# Reshaping a helical minibinder against a BLUF domain-containing protein

The starting design is a 64-residue minibinder that lays two helices against its target, a BLUF domain-containing protein from Phreatobacter.

Target sequence: MDRTTDTRDPRMSDTTDLMRLTYFSRHDLPCDADGFNPAFTAIEQVAVPRNGDIGVTGFLICARAWFAQVIEGPAASIEQLYAEIEGDPRHHSLQVVEHIAAERRLFPDWHMAIGHASPQAGMVFATLDFSEVEAPHGRQPRDFHDLATDLAALKRLTD

Starting design: SREEAIEEFVEELEELAELAMEAAERRARRRGAVMSPAETRAARRPIDRTYGRYFRRFMEKLNR

Co-folded model of the target and the binder:
């Protein structure tokens, strides 16, 4: 089955009730030297089809001790998905950074993609003043958008 | 030192640029093609923009 994330469905591209939710949380999953844990792939494998079914797009940042995620979609879909995320035992100490109406999707090409720490990604974290370990308290929504956007661009350049 | 930090960061940027160029070449090979000079220049532009952006951010932090 083709898993391409085409978000150009005309009915879904209309901006009535397009919402964006950004959060970060802490996790205790052990990461290898490259900042990877197989659970990150497992999250992606579940999220891609689920998000496609409910019109959600987004990007998940998997740092060494924290997650941050930007999700975008219909208001009802975002509410449903956030309730599932809040109850997920793989992380804790969630903090919502923003939950607002959006004019356009930041990540229209992906129902979900992940970016994890790696030698190349470490450069992105460092230049945006994100710790790979310390949870990003006090950061503004735009800081998470910039991090996710740069990690997405890195993924496109090196995949 | 300041100079050592710059050299280390530049080495990381150069490695990223090499990996990105190799990825572009792999994508062309998967399509059954070898990149022309024009295609190579086109692939280089986003790599150069990323290089410049990261280097500028690094230098701004270093000069604070």
């Amino acid at each position: 089955m083709d898993r391409t994330t085409d978000t150009r469905d005309p009915r879904m591209s209309d901006t009535t009730d397009l919402m964006r939710l950004t959060y970060f949380s802490r996790h205790d999953l052990p990461c290898d030297a490259d900042g990877f844990n197989p659970a990150f792939t497992a999250i992606e494998q579940v999220a891609v089809p689920r998000n496609g079914d409910i019109g959600v797009t987004g990007f998940l940042i998997c740092a060494r001790a924290w997650f941050a995620q930007v999700i975008e979609g219909p208001a009802a879909s975002i509410e449903q998905l956030y309730a599932e995320i809040e109850g997920d035992p793989r992380h804790h100490s969630l903090q919502v950074v923003e939950h607002i109406a959006a004019e356009r999707r930041l990540f229209p090409d992906w129902h979900m993609a992940i970016g994890h720490a790696s030698p190349q990604a470490g450069m992105v974290f460092a230049t945006l003043d994100f710790s790979e370990v310390e949870a990003p308290h006090g950061r503004q929504p735009r800081d998470f958008h910039d991090l996710a956007t740069d990690l997405a661009a890195l993924k496109r350049l090196t995949d | 030192s300041r100079e050592e930090a710059i050299e280390e960061f530049v080495e990381e940027l150069e490695e990223l640029a090499e990996l990105a160029m190799e990825a572009a070449e792999r994508r062309a090979r998967r399509r059954g093609a070898v990149m022309s000079p024009a295609e190579t220049r086109a692939a280089r532009r986003p790599i150069d923009r990323t290089y410049g952006r990261y280097f500028r951010r690094f230098m701004e932090k270093l000069n604070r």

The binder's first helix runs along the target's Met123, Gln120 and Thr158, while its second meets Leu157, Asp150, Val124 and Asp129. Throughout, residues numbered above 100 are the target's and the rest are the binder's.

Every structure and outcome here is computed, with no experiment behind it. Each mutant is built on, and compared with, the best design so far, called the reference.

## F9A, L16G and R27W

In the first helix, Phe9 rests on the target's Met123 and Thr127, Leu16 contacts Gln120, Met123 and Leu154, and Arg27 hydrogen-bonds to the Asp159 backbone. Which way do these swaps move predicted binding?

Sharply downward, and the mutant finds no reliable placement. Losing two large nonpolar side chains probably hollows out the interface, and glycine may loosen the helix, though no one swap can be blamed.

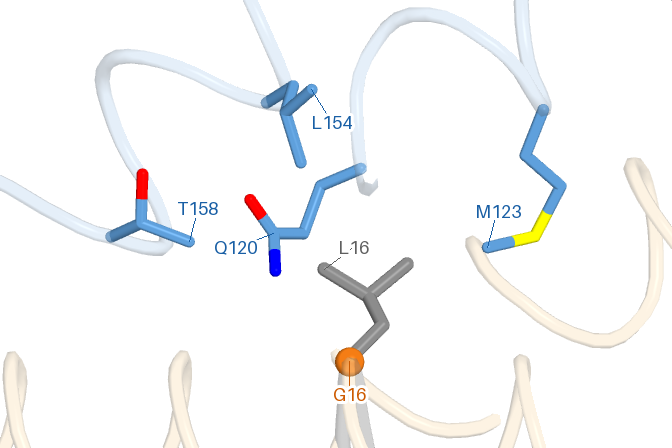
L16G overlaid on the starting pose near Gln120, Met123 and Leu154, with the old side chain gray, the new orange and target residues blue. These views use one predicted model apiece and draw its polar contacts as dashes; a bond that most other predictions lack is treated as absent in the text.

## A23Y

Ala23, in the first helix, sits against the target's Thr158. Does tyrosine here raise predicted binding?

It doesn't; it lowers it greatly, leaving the binder's position uncertain. A space that suits a methyl group probably cannot hold an aromatic ring.

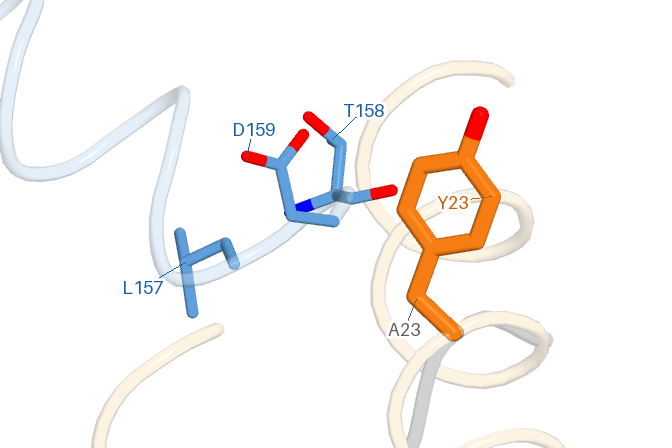
A23Y overlaid on the starting pose beside Leu157, Thr158 and Asp159.

## E12G and Y54F

Glu12 only grazes the target's Met123, while Tyr54, in the second helix, lies against Met123 and Val124. Do these swaps leave predicted binding better or worse?

Better, and this mutant becomes the reference. Gly12 stays marginal, while Phe54 contacts Val124, Asp150 and Leu154. Shedding the hydroxyl may suit this largely nonpolar spot, although E12G could also contribute.

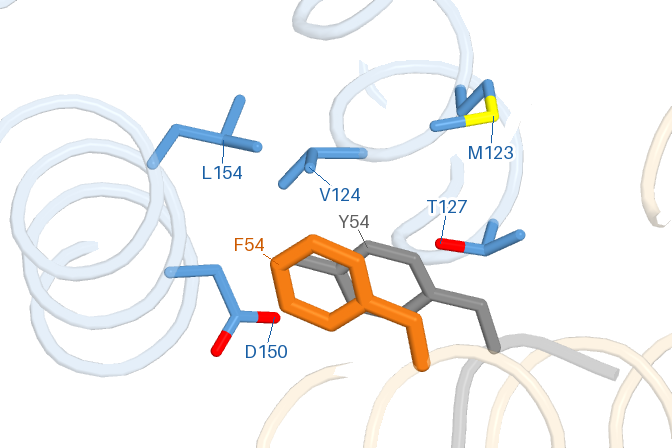
Y54F among Met123, Val124, Asp150 and Leu154.

## E15I and R53M

Glu15 has no lasting contact with the target, whereas Arg53 forms a salt bridge with its Asp150. Is this mutant a predicted improvement?

No, it's a step backward. Ile15 stays out of contact and Met53 only brushes Asp150, though Thr50 picks up Ala153. The lost charge pair is the likelier cause.

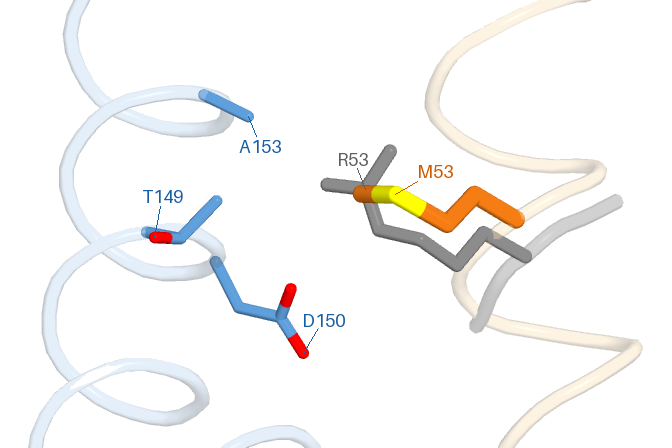
R53M near Asp150 and Ala153.

## L19I

Leu19, in the first helix, leans on the target's Gln120. In which direction does isoleucine shift modelled binding?

In neither, so the reference stands. Ile19 keeps Gln120 and adds Thr158, while Phe54 loses Leu154. These similar side chains seem interchangeable here.

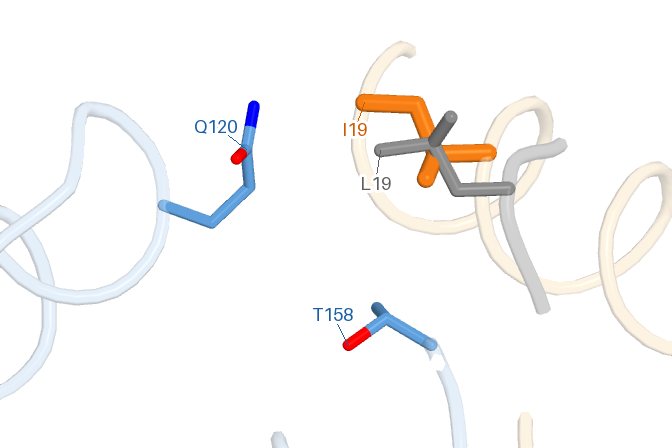
L19I with Gln120 and Thr158.

## L16Y

In the reference, Leu16 nestles against the target's Leu154. Does tyrosine raise predicted binding?

It doesn't; it lowers it steeply. Tyr16 contacts Gln120 and Met123 and hydrogen-bonds to the Gln120 backbone, but no longer meets Leu154. The new bond apparently cannot make up for leucine's compact nonpolar fit.

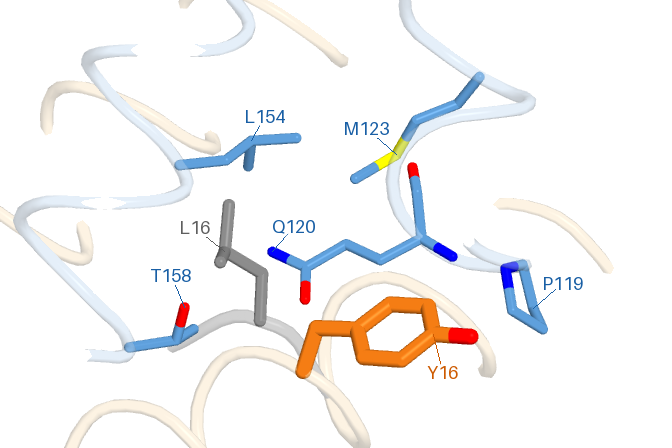
L16Y among Gln120, Met123 and Leu154.

## G12F, L19Q and P46D

Gly12 skims the target's Met123, Leu19 meets Gln120, and Pro46, in the second helix, rests on Leu157. Is binding expected to be better or worse?

Neither; it looks about equal, and the swaps are dropped. Phe12 reaches Gln120 and Met123, and Gln19 hydrogen-bonds to Gln120. However, Asp46 hardly meets Leu157, Leu13 loses Met123, and Lys61 fits less closely against Asp129. Gains and losses may cancel.

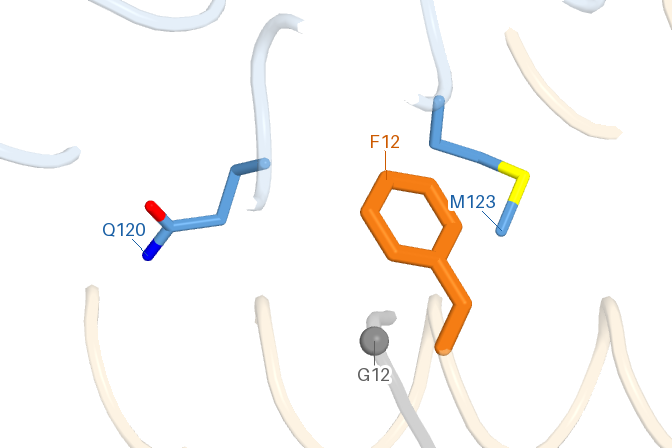
G12F beside Gln120 and Met123.

## F9Y

Phe9 lies on the target's Met123. Is the tyrosine mutant a predicted improvement?

Yes, and it becomes the reference. Tyr9 keeps Met123 and adds a hydrogen bond to Thr127, although Lys61 loosens against Asp129. The hydroxyl probably helps by finding a polar partner while the ring keeps its place.

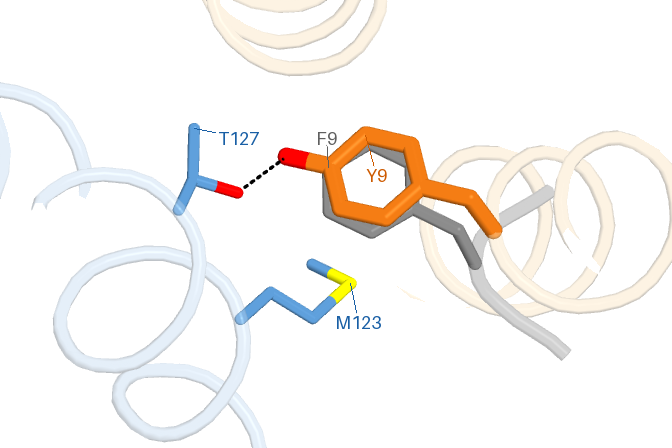
F9Y with Met123 and Thr127.

## A20L, P46I and T50M

Ala20 and Thr50 touch the target's Leu157 from different helices, and Pro46 now just brushes it. Which way does predicted binding go?

Far downward, with no dependable placement for the binder. Three bulkier side chains around one leucine probably overcrowd it, but their separate effects are unknown.

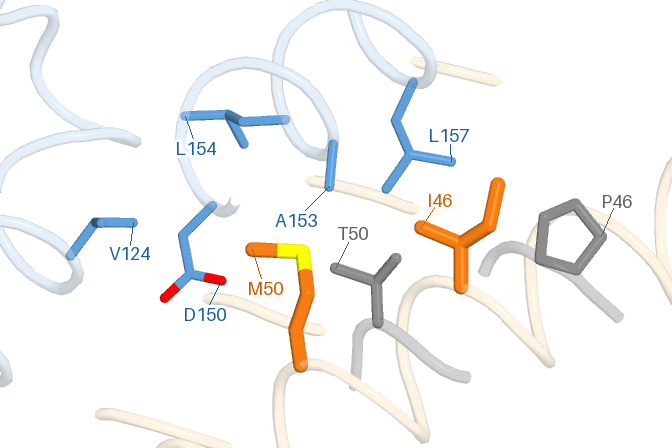
T50M and P46I near Ala153, Leu154 and Leu157.

## L19I, P46D and Y51F

Leu19 contacts the target's Gln120, Pro46 grazes Leu157, and Tyr51, in the second helix, has no consistent target contact. Do these swaps raise predicted binding?

They do, and all three enter the reference. Ile19 moves to Thr158, Asp46 forms a salt bridge with Arg156, and Phe51 settles on Leu154 and Leu157. Ile47 also reaches Leu157, while Phe54 gives up Leu154. Since L19I alone made little difference earlier, the charge pair and the ring's nonpolar contacts are plausible contributors, but neither is isolated.

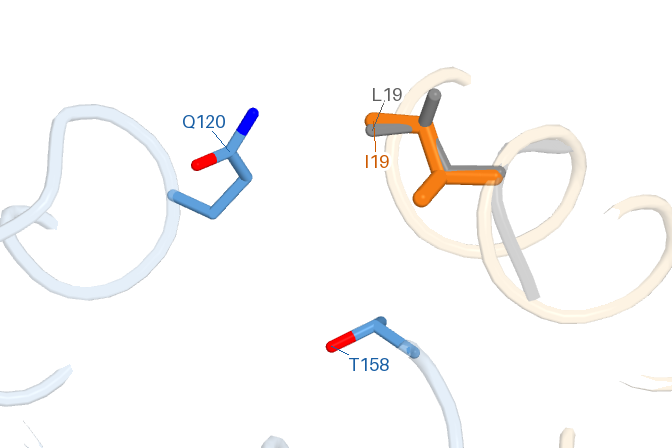
L19I near Gln120 and Thr158.

## L13K and F58L

Leu13 presses on the target's Met123, and Phe58, in the second helix, lightly touches Thr127. Is predicted binding better or worse after these swaps?

Much worse. Lys13 scarcely reaches Met123, and Leu58 stays marginal. Tyr9 loses its hydrogen bond, Asp46 its salt bridge, and Phe51 its contact with Leu154. A charge in place of a nonpolar side chain may unsettle the whole interface, though F58L could share the blame.

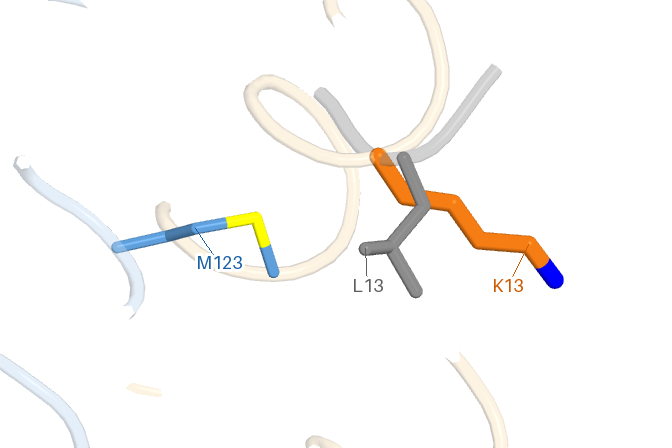
L13K beside Met123.

## F58Y

Phe58 makes only glancing contact with the target's Thr127. Is tyrosine a predicted improvement?

No, it's on par, and Phe58 stays. Tyr58 is just as peripheral, so its hydroxyl seems to find nothing useful on the target.

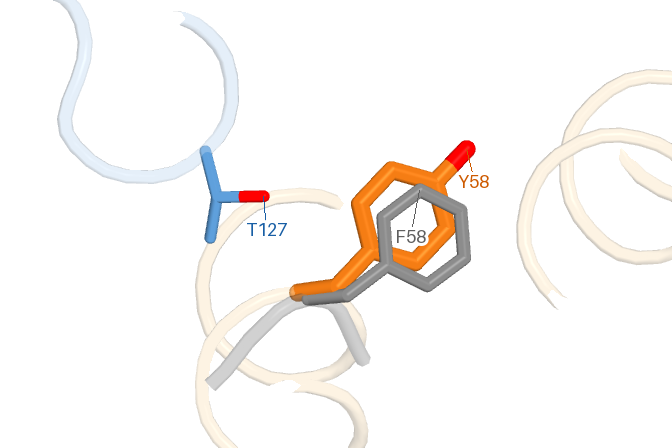
F58Y near Thr127.

## L13F, R27Q and I47V

Leu13 contacts the target's Met123, Arg27 hydrogen-bonds to the Asp159 backbone, and Ile47 rests on Leu157. In which direction does computed binding move?

Steeply downward. Each new side chain only skims its former partner, and the Tyr9 hydrogen bond and Asp46 salt bridge disappear. Glutamine and valine may be too short and phenylalanine the wrong shape, but their effects cannot be separated.

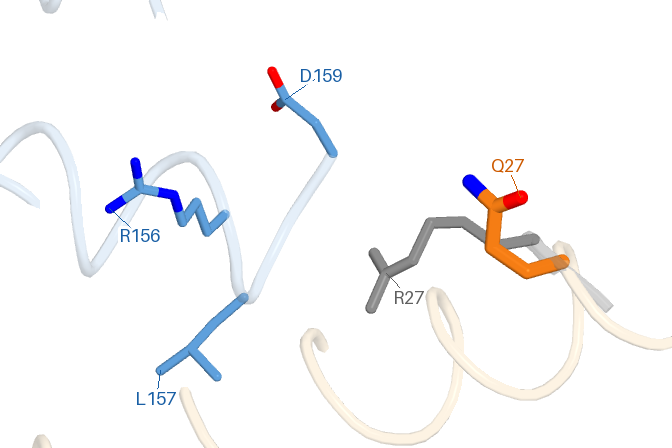
R27Q near Arg156, Leu157 and Asp159.

## R57H

Arg57, in the second helix, lies against the target's Leu128 and forms salt bridges with Asp146 and Asp150. Does histidine raise predicted binding?

It doesn't; it lowers it. His57 keeps Leu128 and hydrogen-bonds to Asp150, but both salt bridges go. Farther off, Asp46 loses Arg156 and Phe51 loses Leu154. The ring may disturb how the helix sits, so the cost need not come from the lost charge.

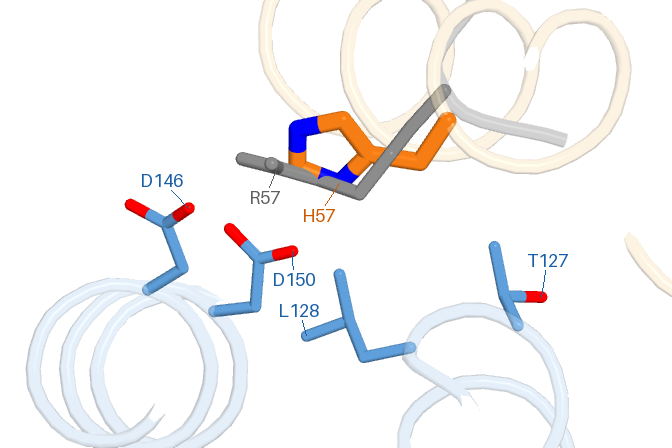
R57H among Leu128, Asp146 and Asp150.

## F58R and R64H

Phe58 brushes the target's Thr127, and Arg64, at the binder's tail, forms a salt bridge with Asp129. Do these swaps leave modelled binding better or worse?

Worse. Arg58 gains closer contact with Thr127, but His64 drifts from the target, and Lys61 loses both its salt bridge to Asp129 and its hydrogen bond to the Ala126 backbone. Weaker anchoring at this end probably outweighs the gain.

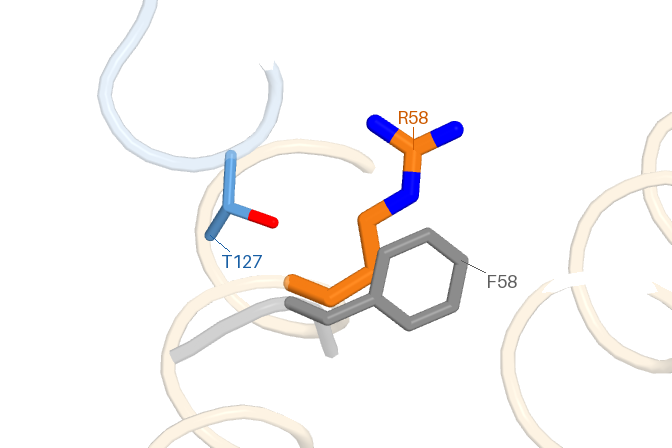
F58R beside Thr127.

## R53Q, F54Y and K61G

Arg53 pairs with the target's Asp150, and Phe54 contacts Val124 and Asp150. Lys61 lies along Thr127, bonding to Asp129 and the Ala126 backbone. Is this mutant a predicted improvement?

No, it's a long step backward, and the binder shifts. Gln53 and Gly61 lose steady contact, and Ile47 leaves Leu157. Tyr54 keeps the ring's contacts and adds backbone hydrogen bonds to Asp150 and Leu154, which apparently cannot offset two lost charged anchors.

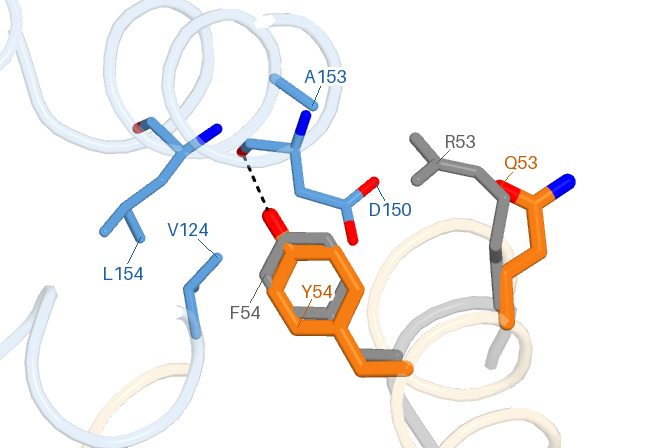
F54Y and R53Q near Val124, Asp150 and Leu154.

## L13A, R53M and K61A

Leu13 rests on the target's Met123, while Arg53 and Lys61 pair with Asp150 and Asp129. Which way does predicted binding shift?

Downward. All three replacements make only faint contact. Tyr9 also loses its hydrogen bond, Asp46 its salt bridge, and Phe51 its hold on Leu154. Less nonpolar contact and fewer charge pairs could both contribute.

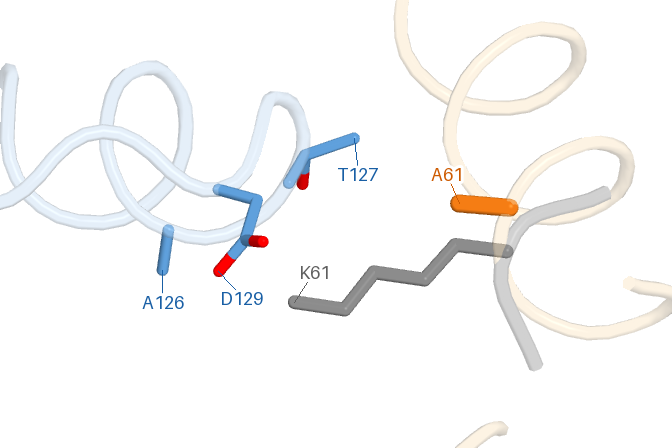
K61A near Ala126, Thr127 and Asp129.

## L13M and L16Y

Leu13 touches the target's Met123, and Leu16 fits among Gln120, Met123 and Leu154. Do these swaps raise predicted binding?

They don't; they lower it greatly. Met13 keeps Met123, while Tyr16 hydrogen-bonds to the Pro119 backbone and again misses Leu154. Tyr9 loses its bond to Thr127, Ile19 leaves Thr158, and Asp46 parts from Arg156. L16Y was similarly costly alone, making it the main suspect.

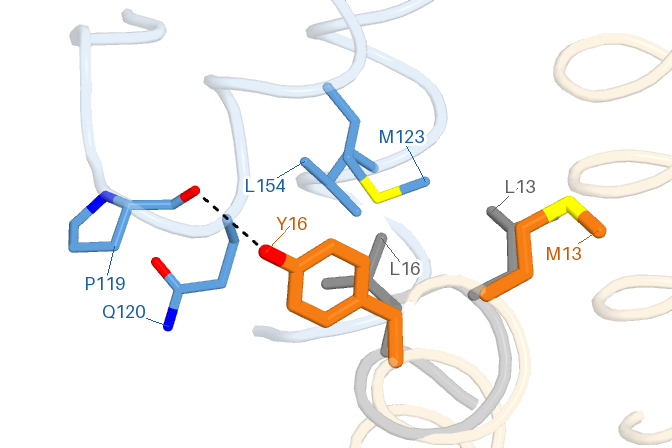
L16Y and L13M near Pro119, Gln120, Met123 and Leu154.

## R57N

Arg57 contacts the target's Leu128 and bridges to Asp146 and Asp150. Does asparagine leave predicted binding better or worse?

Neither; it looks about equal, and Arg57 stays. Asn57 merely grazes Thr127 and Asp150, so the contacts do not explain this result. The salt bridges seem dispensable, which suggests histidine's cost lay in its fit.

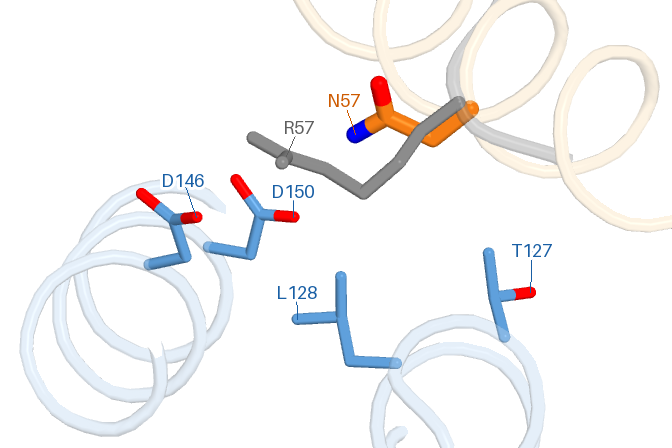
R57N among Thr127, Leu128, Asp146 and Asp150.

## What this target asks of a binder

The best design carries F9Y, E12G, L19I, P46D, Y51F and Y54F. It is predicted to bind far better than the start, and its modelled interface is a confident one.

Final design: SREEAIEEYVEGLEELAEIAMEAAERRARRRGAVMSPAETRAARRDIDRTFGRFFRRFMEKLNR

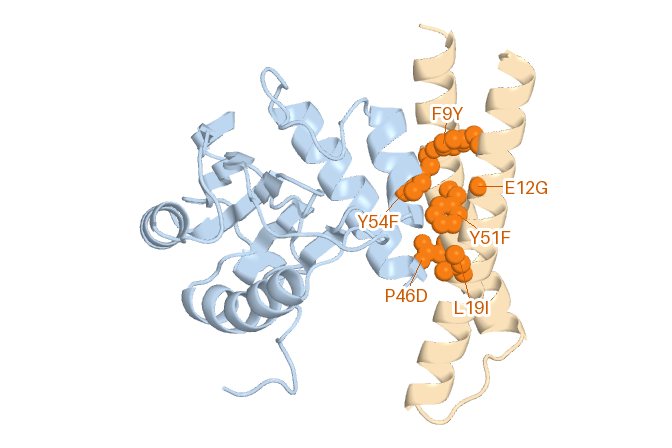
The final complex, with the target pale blue, the binder pale orange and side chains that differ from the start as orange spheres.

The predictions favor a closely fitted nonpolar core over the target's Met123, Val124, Leu154 and Leu157. On the binder, that means leucine at 13 and 16, isoleucine at 47, and phenylalanine at 51 and 54, though only position 16 was tested alone. Tyrosine is preferred at 9, where its hydroxyl reaches Thr127.

Around the core, they favor complementary charges: Asp46 for the target's Arg156, Arg53 for Asp150, and Lys61 and Arg64 for Asp129, with Arg27 reaching the Asp159 backbone. This evidence all comes from combined swaps. There is some freedom at 19 (leucine or isoleucine), 57 (arginine or asparagine, but not histidine) and 58 (phenylalanine or tyrosine).

The predictions argue against tyrosine at 16 or 23, against enlarging 20, 46 and 50 together around Leu157, and against giving up core fit for an extra hydrogen bond.